# Recognition of a plant eIF3 subunit K by a nanobody

The surface covered by this nanobody lay on subunit K of eukaryotic translation initiation factor 3 from a flowering plant. It comprised a helical face, its neighboring loops and a glutamine-bearing patch from earlier in the chain. Every structure and binding outcome described here was computed, not measured.

Target sequence: MGREREPQKPQQQQPPQQQQQQVSYTVDQLVAINPYNPDILSELENNVNEQVSSQTYSLDANLCLLRFYQFEPERMSTQIVARILVKALMAMPAPDFGLCLFLIPERVQMEEQFKTLIVLSHYLEVCLCLCNFSCSNVWSERSFTYLFHLQTGRFRQFWDEAAKSRHIVEAVPGFEQAIQSYAIHLLSLTYQKVPRSVLAEAINVEGLSLDKFLEHLVANSGWILEKGHGKGQLIVLPRKEFNHPELKKNTADGIPLEHITRIFPILG

Starting nanobody: QVQLQESGGGLVQAGGSLRLSCAASGNSLSNYPVGWYRQAPGKEREFVAAIYIYDIPNYADSVKGRFTISRDNAKNTVYLQMNSLKPEDTAVYYCASDRYSYWGQGTQVTVSS

Modelled complex:
């Protein structure tokens, strides 16, 4: 599960086995028609569980449910809220976590599981800020080295904290892959060639598992491994428009450099 | 509105192979996660595989080792290579992207025993 600019918008989806002639309403429309209908709450909660099991994502549906909980806080399921927040973490760099958190009462945010999720979001946001700072400024080689150590340390802190909260985040399939994708994206904007040790820390994969991970991507996806540099292995990521600033500046359909800075929260 | 079009389905004998395609009109899928899902008659839709930015894959346990997801950025298309097909793989297959929250019409895959 990944993240997009302006996260996926709601409810134009219709499965092929949809009931004949049923008028399809968005979640917002259903709430407006009958806000006292307990089936609307149940449908919204089932939608969250479906997003988890099917590895899909709908920020708008989730925000609608959180707004419903604001009107009926006694019916709030903290387990559902936690799932919403984990899906929002997986949407990094999009600002979805903050949007969801704004709708959650401070008393609920003080619960241990939500404090943990807030800490996780903080580590990811700091990594993004460090990446944006690097992209926006001319830095000496020594300054890049310090930024690299800070960013790598935040990913290590993230994975250490996530490991302590395994029961929360591992209940959402695809979490690891989404965060790995986000981490690799940020590295692609910081490095021309990524040292193996840096990649290992950022994606939380080492040893033989990292060898298998890299072998697959080299074979199928245009990743390139370089050897013999005395510093160990270097990884060259495929070129993307997001990690090549000159390509981004020069197209009518392209994304300007400042726009790319804003897109990081969206793409992960 | 971007439209995703699934193709490549059909009738195949058990043990056979099919390659599904998910083509996008309009905006590029090359930088966004794309997933494959399937729904058999009378069952809920289930996750099959996803491809993330930089082509990091994720597979459901039921298809791991048999299915391979890939992307061709030049054609704006995501593929699902399905090998060693079983009758249990019979379903309508759909692709979807986080960028666009809608489901297409799907492509029917039927695996005969």
């Amino acid at each position: 599960m990944g993240r997009e600019r302006e996260p996926q918008k709601p409810q134009q989806q219709q499965p092929p086995q949809q009931q004949q002639q049923q008028v399809s309403y968005t979640v917002d429309q259903l709430v407006a028609i009958n806000p006292y209908n307990p089936d609307i709450l149940s449908e919204l909660e089932n939608n969250v569980n479906e997003q988890v099991s099917s590895q899909t994502y709908s920020l708008d549906a989730n925000l609608c449910l959180l707004r419903f909980y604001q009107f009926e806080p006694e019916r709030m399921s903290t387990q559902i809220v936690a799932r919403i927040l984990v899906k929002a973490l997986m949407a990094m760099p999009a600002p979805d976590f903050g949007l969801c958190l704004f709708l959650i009462p401070e008393r609920v945010q003080m619960e241990e599981q939500f404090k943990t999720l807030i800490v996780l979001s903080h580590y990811l946001e700091v990594c993004l800020c460090l990446c944006n700072f690097s992209c926006s400024n001319v830095w000496s080689e020594r300054s890049f080295t310090y930024l690299f150590h800070l960013q790598t340390g935040r990913f290590r802190q993230f994975w250490d904290e996530a490991a302590k909260s395994r029961h929360i985040v591992e209940a959402v399939p695809g979490f690891e892959q989404a965060i790995q994708s986000y981490a690799i994206h940020l590295l692609s904007l910081t490095y021309q060639k990524v040292p193996r040790s840096v990649l290992a820390e950022a994606i939380n994969v080492e040893g033989l598992s990292l060898d298998k991970f890299l072998e697959h991507l080299v074979a199928n996806s245009g990743w390139i491994l370089e050897k013999g540099h005395g510093k160990g292995q270097l990884i060259v990521l495929p070129r993307k428009e997001f990690n090549h600033p000159e390509l981004k500046k020069n197209t009518a359909d392209g994304i300007p450099l400042e726009h790319i800075t804003r897109i990081f929260p969206i793409l992960g | 509105q971007v439209q995703l079009q699934e193709s490549g389905g059909g009738l195949v004998q058990a043990g056979g192979s099919l390659r599904l395609s998910c083509a996008a009109s309009g905006n590029s899928l090359s930088n966004y996660p794309v997933g494959w899902y399937r729904q058999a008659p009378g069952k809920e839709r289930e996750f099959v595989a996803a491809i993330y930015i930089y082509d990091i894959p994720n597979y459901a346990d039921s298809v791991k080792g048999r299915f391979t997801i890939s992307r061709d950025n030049a054609k704006n298309t995501v593929y699902l290579q399905m090998n060693s097909l079983k009758p249990e793989d019979t379903a309508v297959y759909y692709c979807a992207s986080d960028r666009y929250s809608y489901w297409g019409q799907g492509t029917q895959v039927t695996v005969s025993s």

Residues were numbered sequentially along each chain, without an antibody numbering scheme. All substitutions were in the binder, and the starting nanobody served as the first lead.

## Design 1: p.Ile56Tyr and p.Arg99Tyr

Ile56 in CDR2 had rested against target Gln177, Ser181, Ile184 and Phe213, while Arg99 in CDR3 had no stable partner. Predicted binding was greatly reduced, and the lead was retained. The variant could not be placed reliably. Tyrosine may have been too bulky for the isoleucine's site, although neither substitution was tested alone.

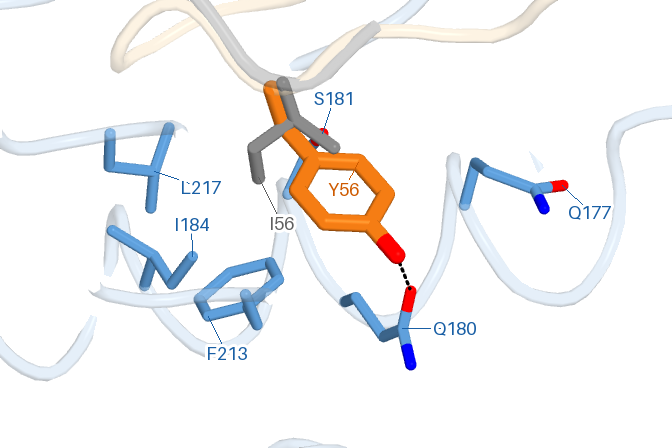
The p.Ile56Tyr site near target Gln177, Ile184 and Phe213, with the old side chain gray, the new one orange and target residues blue. Here and below, any dashes link polar atoms that lie close in one sampled model; the description keeps to bonds found in a majority of the models.

## Design 2: p.Tyr52Met and p.Ile53Gln

In CDR2, Tyr52 had covered target Gln177 and Ala178, and Ile53 had met target Ser181 and His185. The pair reduced predicted binding and was discarded. No dependable binding geometry emerged; losing an aromatic ring or a branched hydrophobic group could have loosened the fit against the helix.

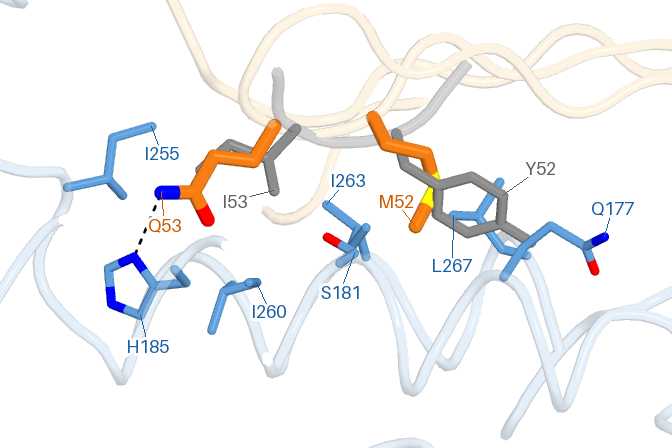
The p.Tyr52Met and p.Ile53Gln substitutions with target Gln177, Ser181 and His185.

## Design 3: p.Tyr52Asp and p.Tyr54Phe

Tyr52 was replaced together with Tyr54, which had contacted target Ile184, His185, Pro238 and Lys240 and hydrogen-bonded to target Ser188. Predicted binding was reduced, so the lead stood. The complex was too uncertain to interpret, but aspartate offered little packing surface and phenylalanine lacked the bonding hydroxyl. Either could have mattered.

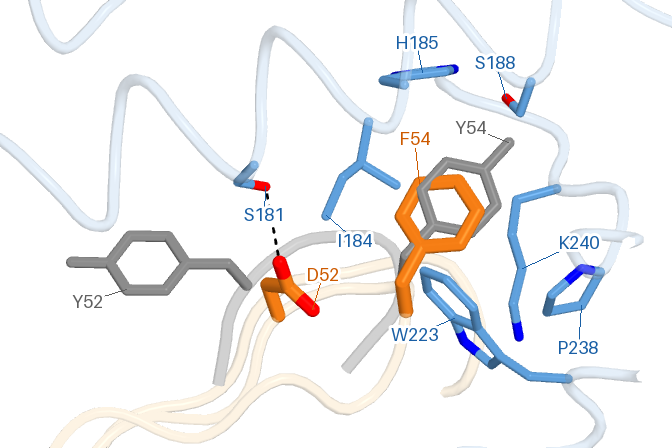
The p.Tyr52Asp and p.Tyr54Phe substitutions with target Ser181, His185 and Ser188.

## Design 4: p.Pro33Gly and p.Tyr54Ile

Pro33 in CDR1 had made no lasting contact, whereas Tyr54 had reached from the target helix to Pro238 and Lys240. A large reduction in predicted binding ruled out this design. Its placement was unreliable. Isoleucine probably lacked the tyrosine's reach, and glycine may have made CDR1 more flexible.

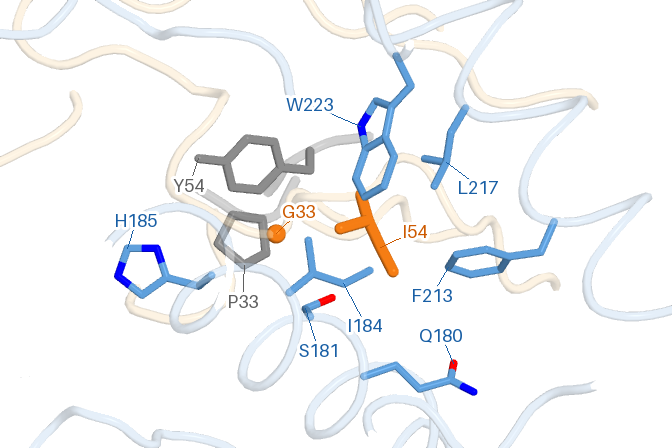
The p.Pro33Gly and p.Tyr54Ile design, with target Ile184, His185 and Trp223.

## Design 5: p.Asp98Leu and p.Arg99Leu

In CDR3, Asp98 had only grazed target Tyr57, and Arg99 had been unengaged. Predicted binding was essentially unchanged, leaving the lead in place. In a shifted complex, Leu98 met target Gln55 and formed a backbone hydrogen bond with target Tyr57, against which Leu99 also rested. These added contacts brought no evident advantage.

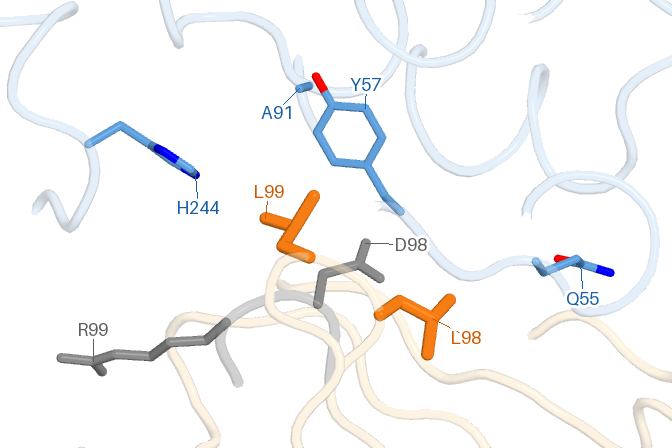
The p.Asp98Leu and p.Arg99Leu substitutions near target Gln55 and Tyr57, with the old binder superimposed on the new pose.

## Design 6: p.Pro33Arg and p.Arg99Gly

Neither Pro33 nor Arg99 had held a steady contact. Predicted binding was greatly improved, and this design became the current lead. Arg33 hydrogen-bonded to the backbone of target Gln55, while Gly99 remained free. As the binder repositioned, its Ser30 backbone bonded to target Lys240 and its Tyr52 reached target Ser181, although binder Tyr37 left target Ser54. Arginine's long hydrogen-bond donor plausibly helped, but so might the removal of bulk at position 99.

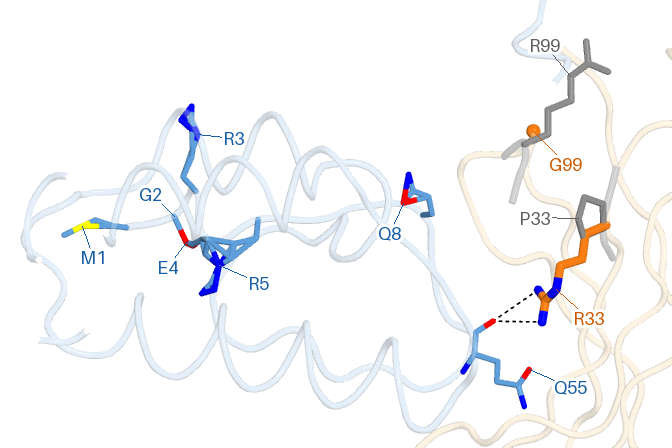
The p.Pro33Arg and p.Arg99Gly substitutions with target Gln55 and N-terminal residues including Glu4.

## Design 7: p.Pro57Ile and p.Ser101Gly

Pro57 in CDR2 had brushed target Gln177 and His216; Ser101 in CDR3 had no consistent partner. With predicted binding improved, both substitutions were carried forward. Ile57 kept the same faint contacts, and Gly101 skimmed target Pro7. Binder Tyr54 gained packing with target Pro238 and a hydrogen bond to target Asn243, while binder Arg33 lost its bond to target Gln55. The benefit was perhaps indirect, through reseating of the loops.

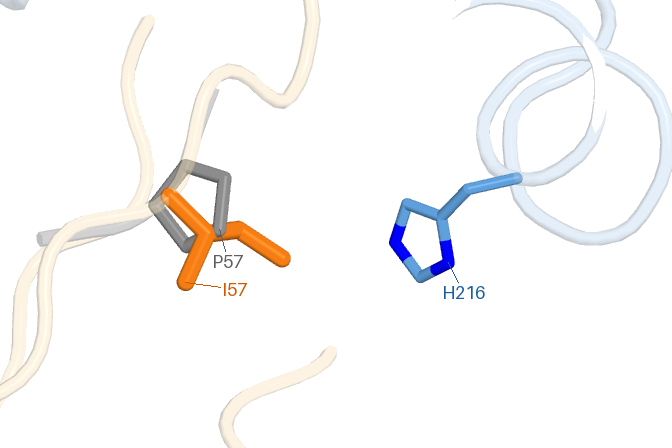
The p.Pro57Ile substitution beside target His216.

## Design 8: p.Tyr54Lys, p.Ile57Val and p.Ser97Gly

Tyr54 had been extensively engaged, with hydrogen bonds to target Ser188 and Asn243. Ile57 had lightly touched target Gln177 and His216, and Ser97 in CDR3 target Pro7. The combination reduced predicted binding and was dropped. Lys54 retained target Ile184, His185 and the Ser188 bond but lost Pro238, Lys240 and Asn243. Val57 leaned on target His216, and Gly97 had no partner. A flexible chain was probably a poor replacement for the broad ring, though the binder also lost backbone bonds to target Lys240.

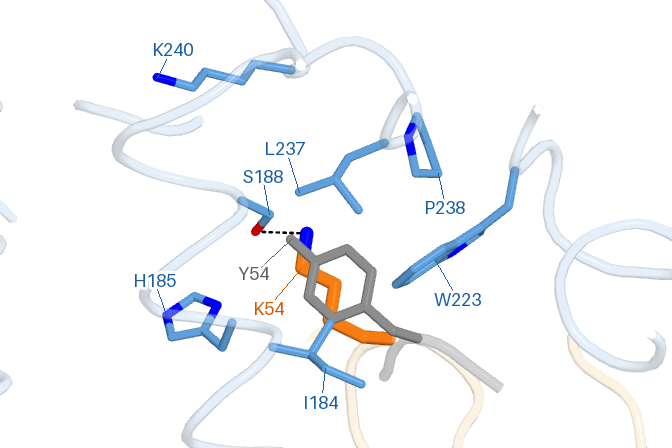
The p.Tyr54Lys substitution with target Ile184, His185, Ser188 and Pro238.

## Design 9: p.Tyr52Lys and p.Gly101Ser

Tyr52 had lain across target Gln177, Ala178 and Ser181, and Gly101 had grazed target Pro7. Predicted binding was sharply reduced; the current lead remained. No trustworthy placement was found. Because earlier leads had accommodated Ser101, exchanging the ring at position 52 for a charged chain was the likelier cause.

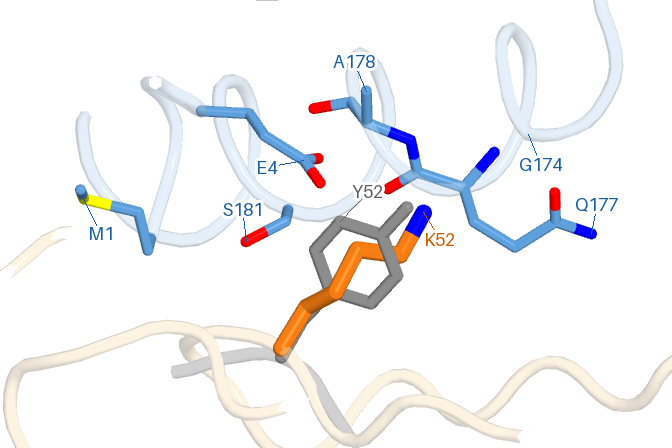
The p.Tyr52Lys substitution near target Gln177, Ala178 and Ser181, with the variant superimposed on the earlier pose.

## Design 10: p.Tyr54Phe, p.Asp55Ser and p.Gly101Gln

Tyr54 had bonded to target Ser188 and Asn243, its CDR2 neighbor Asp55 had bonded to target Ser221, and Gly101 had been near target Pro7. This design was set aside with greatly reduced predicted binding. Phe54 contacted target Ile184, Ser188 and Trp223 without hydrogen bonds, Ser55 only skimmed target His216 and Ser221, and Gln101 was unengaged. Backbone bonds to target Lys240 also disappeared. The missing tyrosine hydroxyl was a plausible, unisolated contributor.

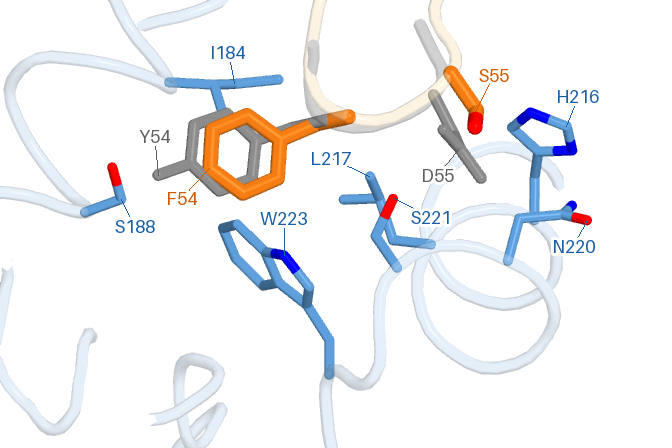
The p.Tyr54Phe and p.Asp55Ser substitutions with target Ile184, Ser188, Ser221 and Trp223.

## Design 11: p.Ser28Asn, p.Ile53Pro and p.Asp55Gly

Ser28 in CDR1 had lacked a partner, the Ile53 backbone had bonded to target Lys240, and Asp55 to target Ser221. Together the substitutions improved predicted binding, giving a new lead. Asn28 stayed free, the Pro53 backbone bonded to target Ser181, and Gly55 brushed target His216, Leu217 and Ser221. Binder Tyr54 exchanged its bond to target Asn243 for one to His185. Rigid proline and pliable glycine may have shaped a favorable turn around the tyrosine, making the aspartate's bond dispensable.

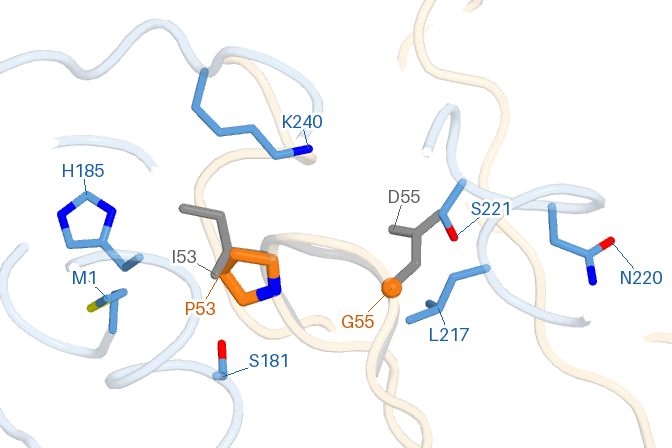
The p.Ile53Pro and p.Asp55Gly substitutions with target Ser181, His185, Leu217 and Ser221.

## Design 12: p.Ser30Lys and p.Asp98Leu

Ser30 in CDR1 had marginally contacted target Lys240, and Asp98 target Met1, Gly2 and Glu4. Predicted binding was greatly reduced, and neither substitution was kept. Lys30 grazed target Lys240 and Glu241, while Leu98 brushed target Gln55 in a displaced complex. Leu98 had been tolerated in design 5, so repulsion between the lysines was one possibility, but such slight contacts did not explain the large loss.

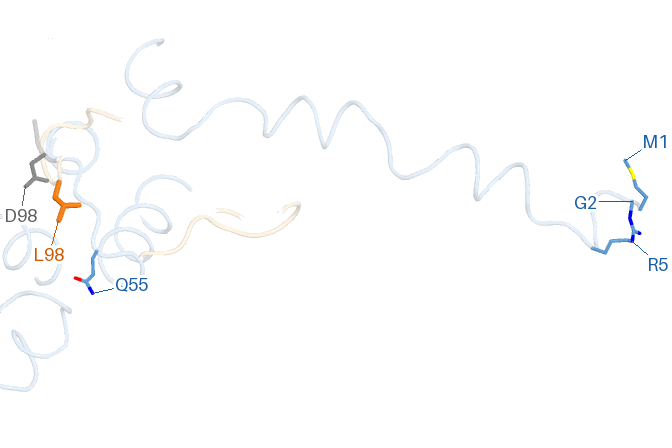
The p.Asp98Leu substitution with target Met1, Gly2, Arg5 and Gln55.

## Design 13: p.Tyr32Leu, p.Gly55Pro and p.Tyr100Asp

Tyr32 in CDR1 and Tyr100 in CDR3 had no stable partners; Gly55 had skimmed target His216, Leu217 and Ser221. The current lead was kept because predicted binding was reduced. Leu32 remained free, Pro55 pressed against target Leu217, and Asp100 just reached target Tyr57. Binder Tyr54 lost target Pro238, suggesting that proline at position 55 may have distorted the turn.

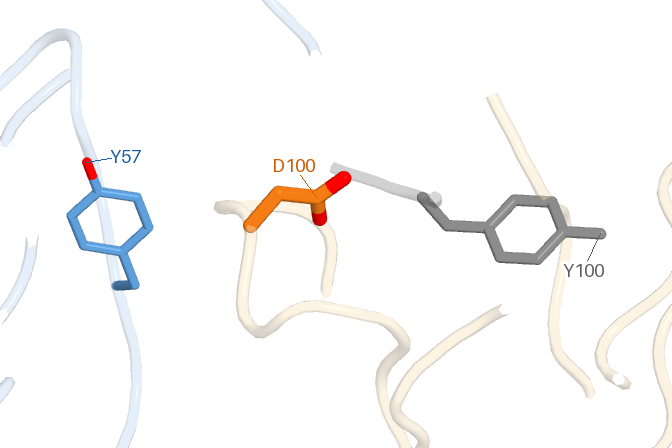
The p.Tyr100Asp substitution near target Tyr57, with the old binder superimposed on the new pose.

## Design 14: p.Asp98Glu and p.Tyr100Asn

Asp98 had faintly contacted target Met1, Gly2 and Glu4, and Tyr100 had been unengaged. No appreciable change in predicted binding followed, and the lead stayed. The longer Glu98 lay against target Gly2, Arg3 and Glu4, while Asn100 found no partner. The target's probably flexible N-terminus apparently offered little to gain.

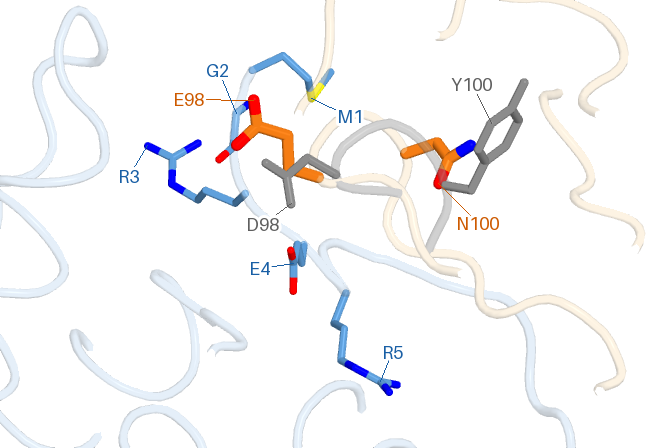
The p.Asp98Glu and p.Tyr100Asn substitutions with target residues Met1 through Arg5.

## What the target favored

Design 11 was the best overall, with a confidently modelled interface and predicted binding greatly improved over the start. It carried p.Ser28Asn, p.Pro33Arg, p.Ile53Pro, p.Asp55Gly, p.Pro57Ile, p.Arg99Gly and p.Ser101Gly.

Final nanobody: QVQLQESGGGLVQAGGSLRLSCAASGNNLSNYRVGWYRQAPGKEREFVAAIYPYGIINYADSVKGRFTISRDNAKNTVYLQMNSLKPEDTAVYYCASDGYGYWGQGTQVTVSS

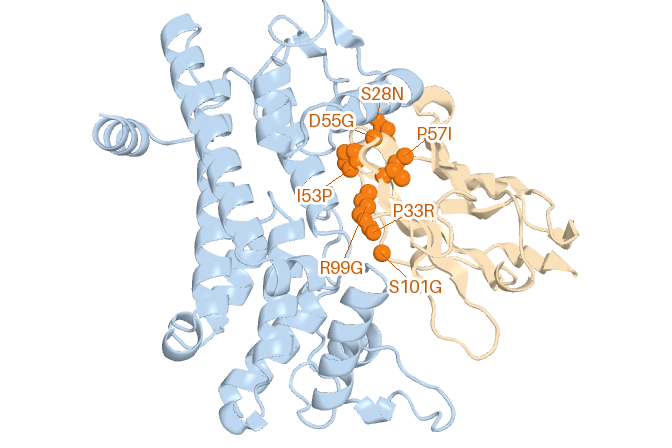
The final complex, with the target pale blue, the binder pale orange and side chains differing from the start as orange spheres.

The predictions favored an interface centered on CDR2: aromatic Tyr52 over target Gln177, Ala178 and Ser181; hydrophobic Ile56 against target Ile184 and Phe213; and Tyr54 supplying both a broad ring and hydrogen bonds to target His185 and Ser188. Proline at 53 and glycine at 55 suited this loop in combination. At a second patch, binder Arg33, Tyr37 and Asn58 hydrogen-bonded to target Gln55, supported by framework Phe47 against that residue and Trp103 against target Thr56.

Although substitutions were never tested singly, the predictions argued against replacing binder Tyr52 or Tyr54, enlarging Ile56, or introducing Pro55 or Lys30. They favored designs with glycine at 99 and 101, and gave no reward for the extra packing made by larger side chains at position 98.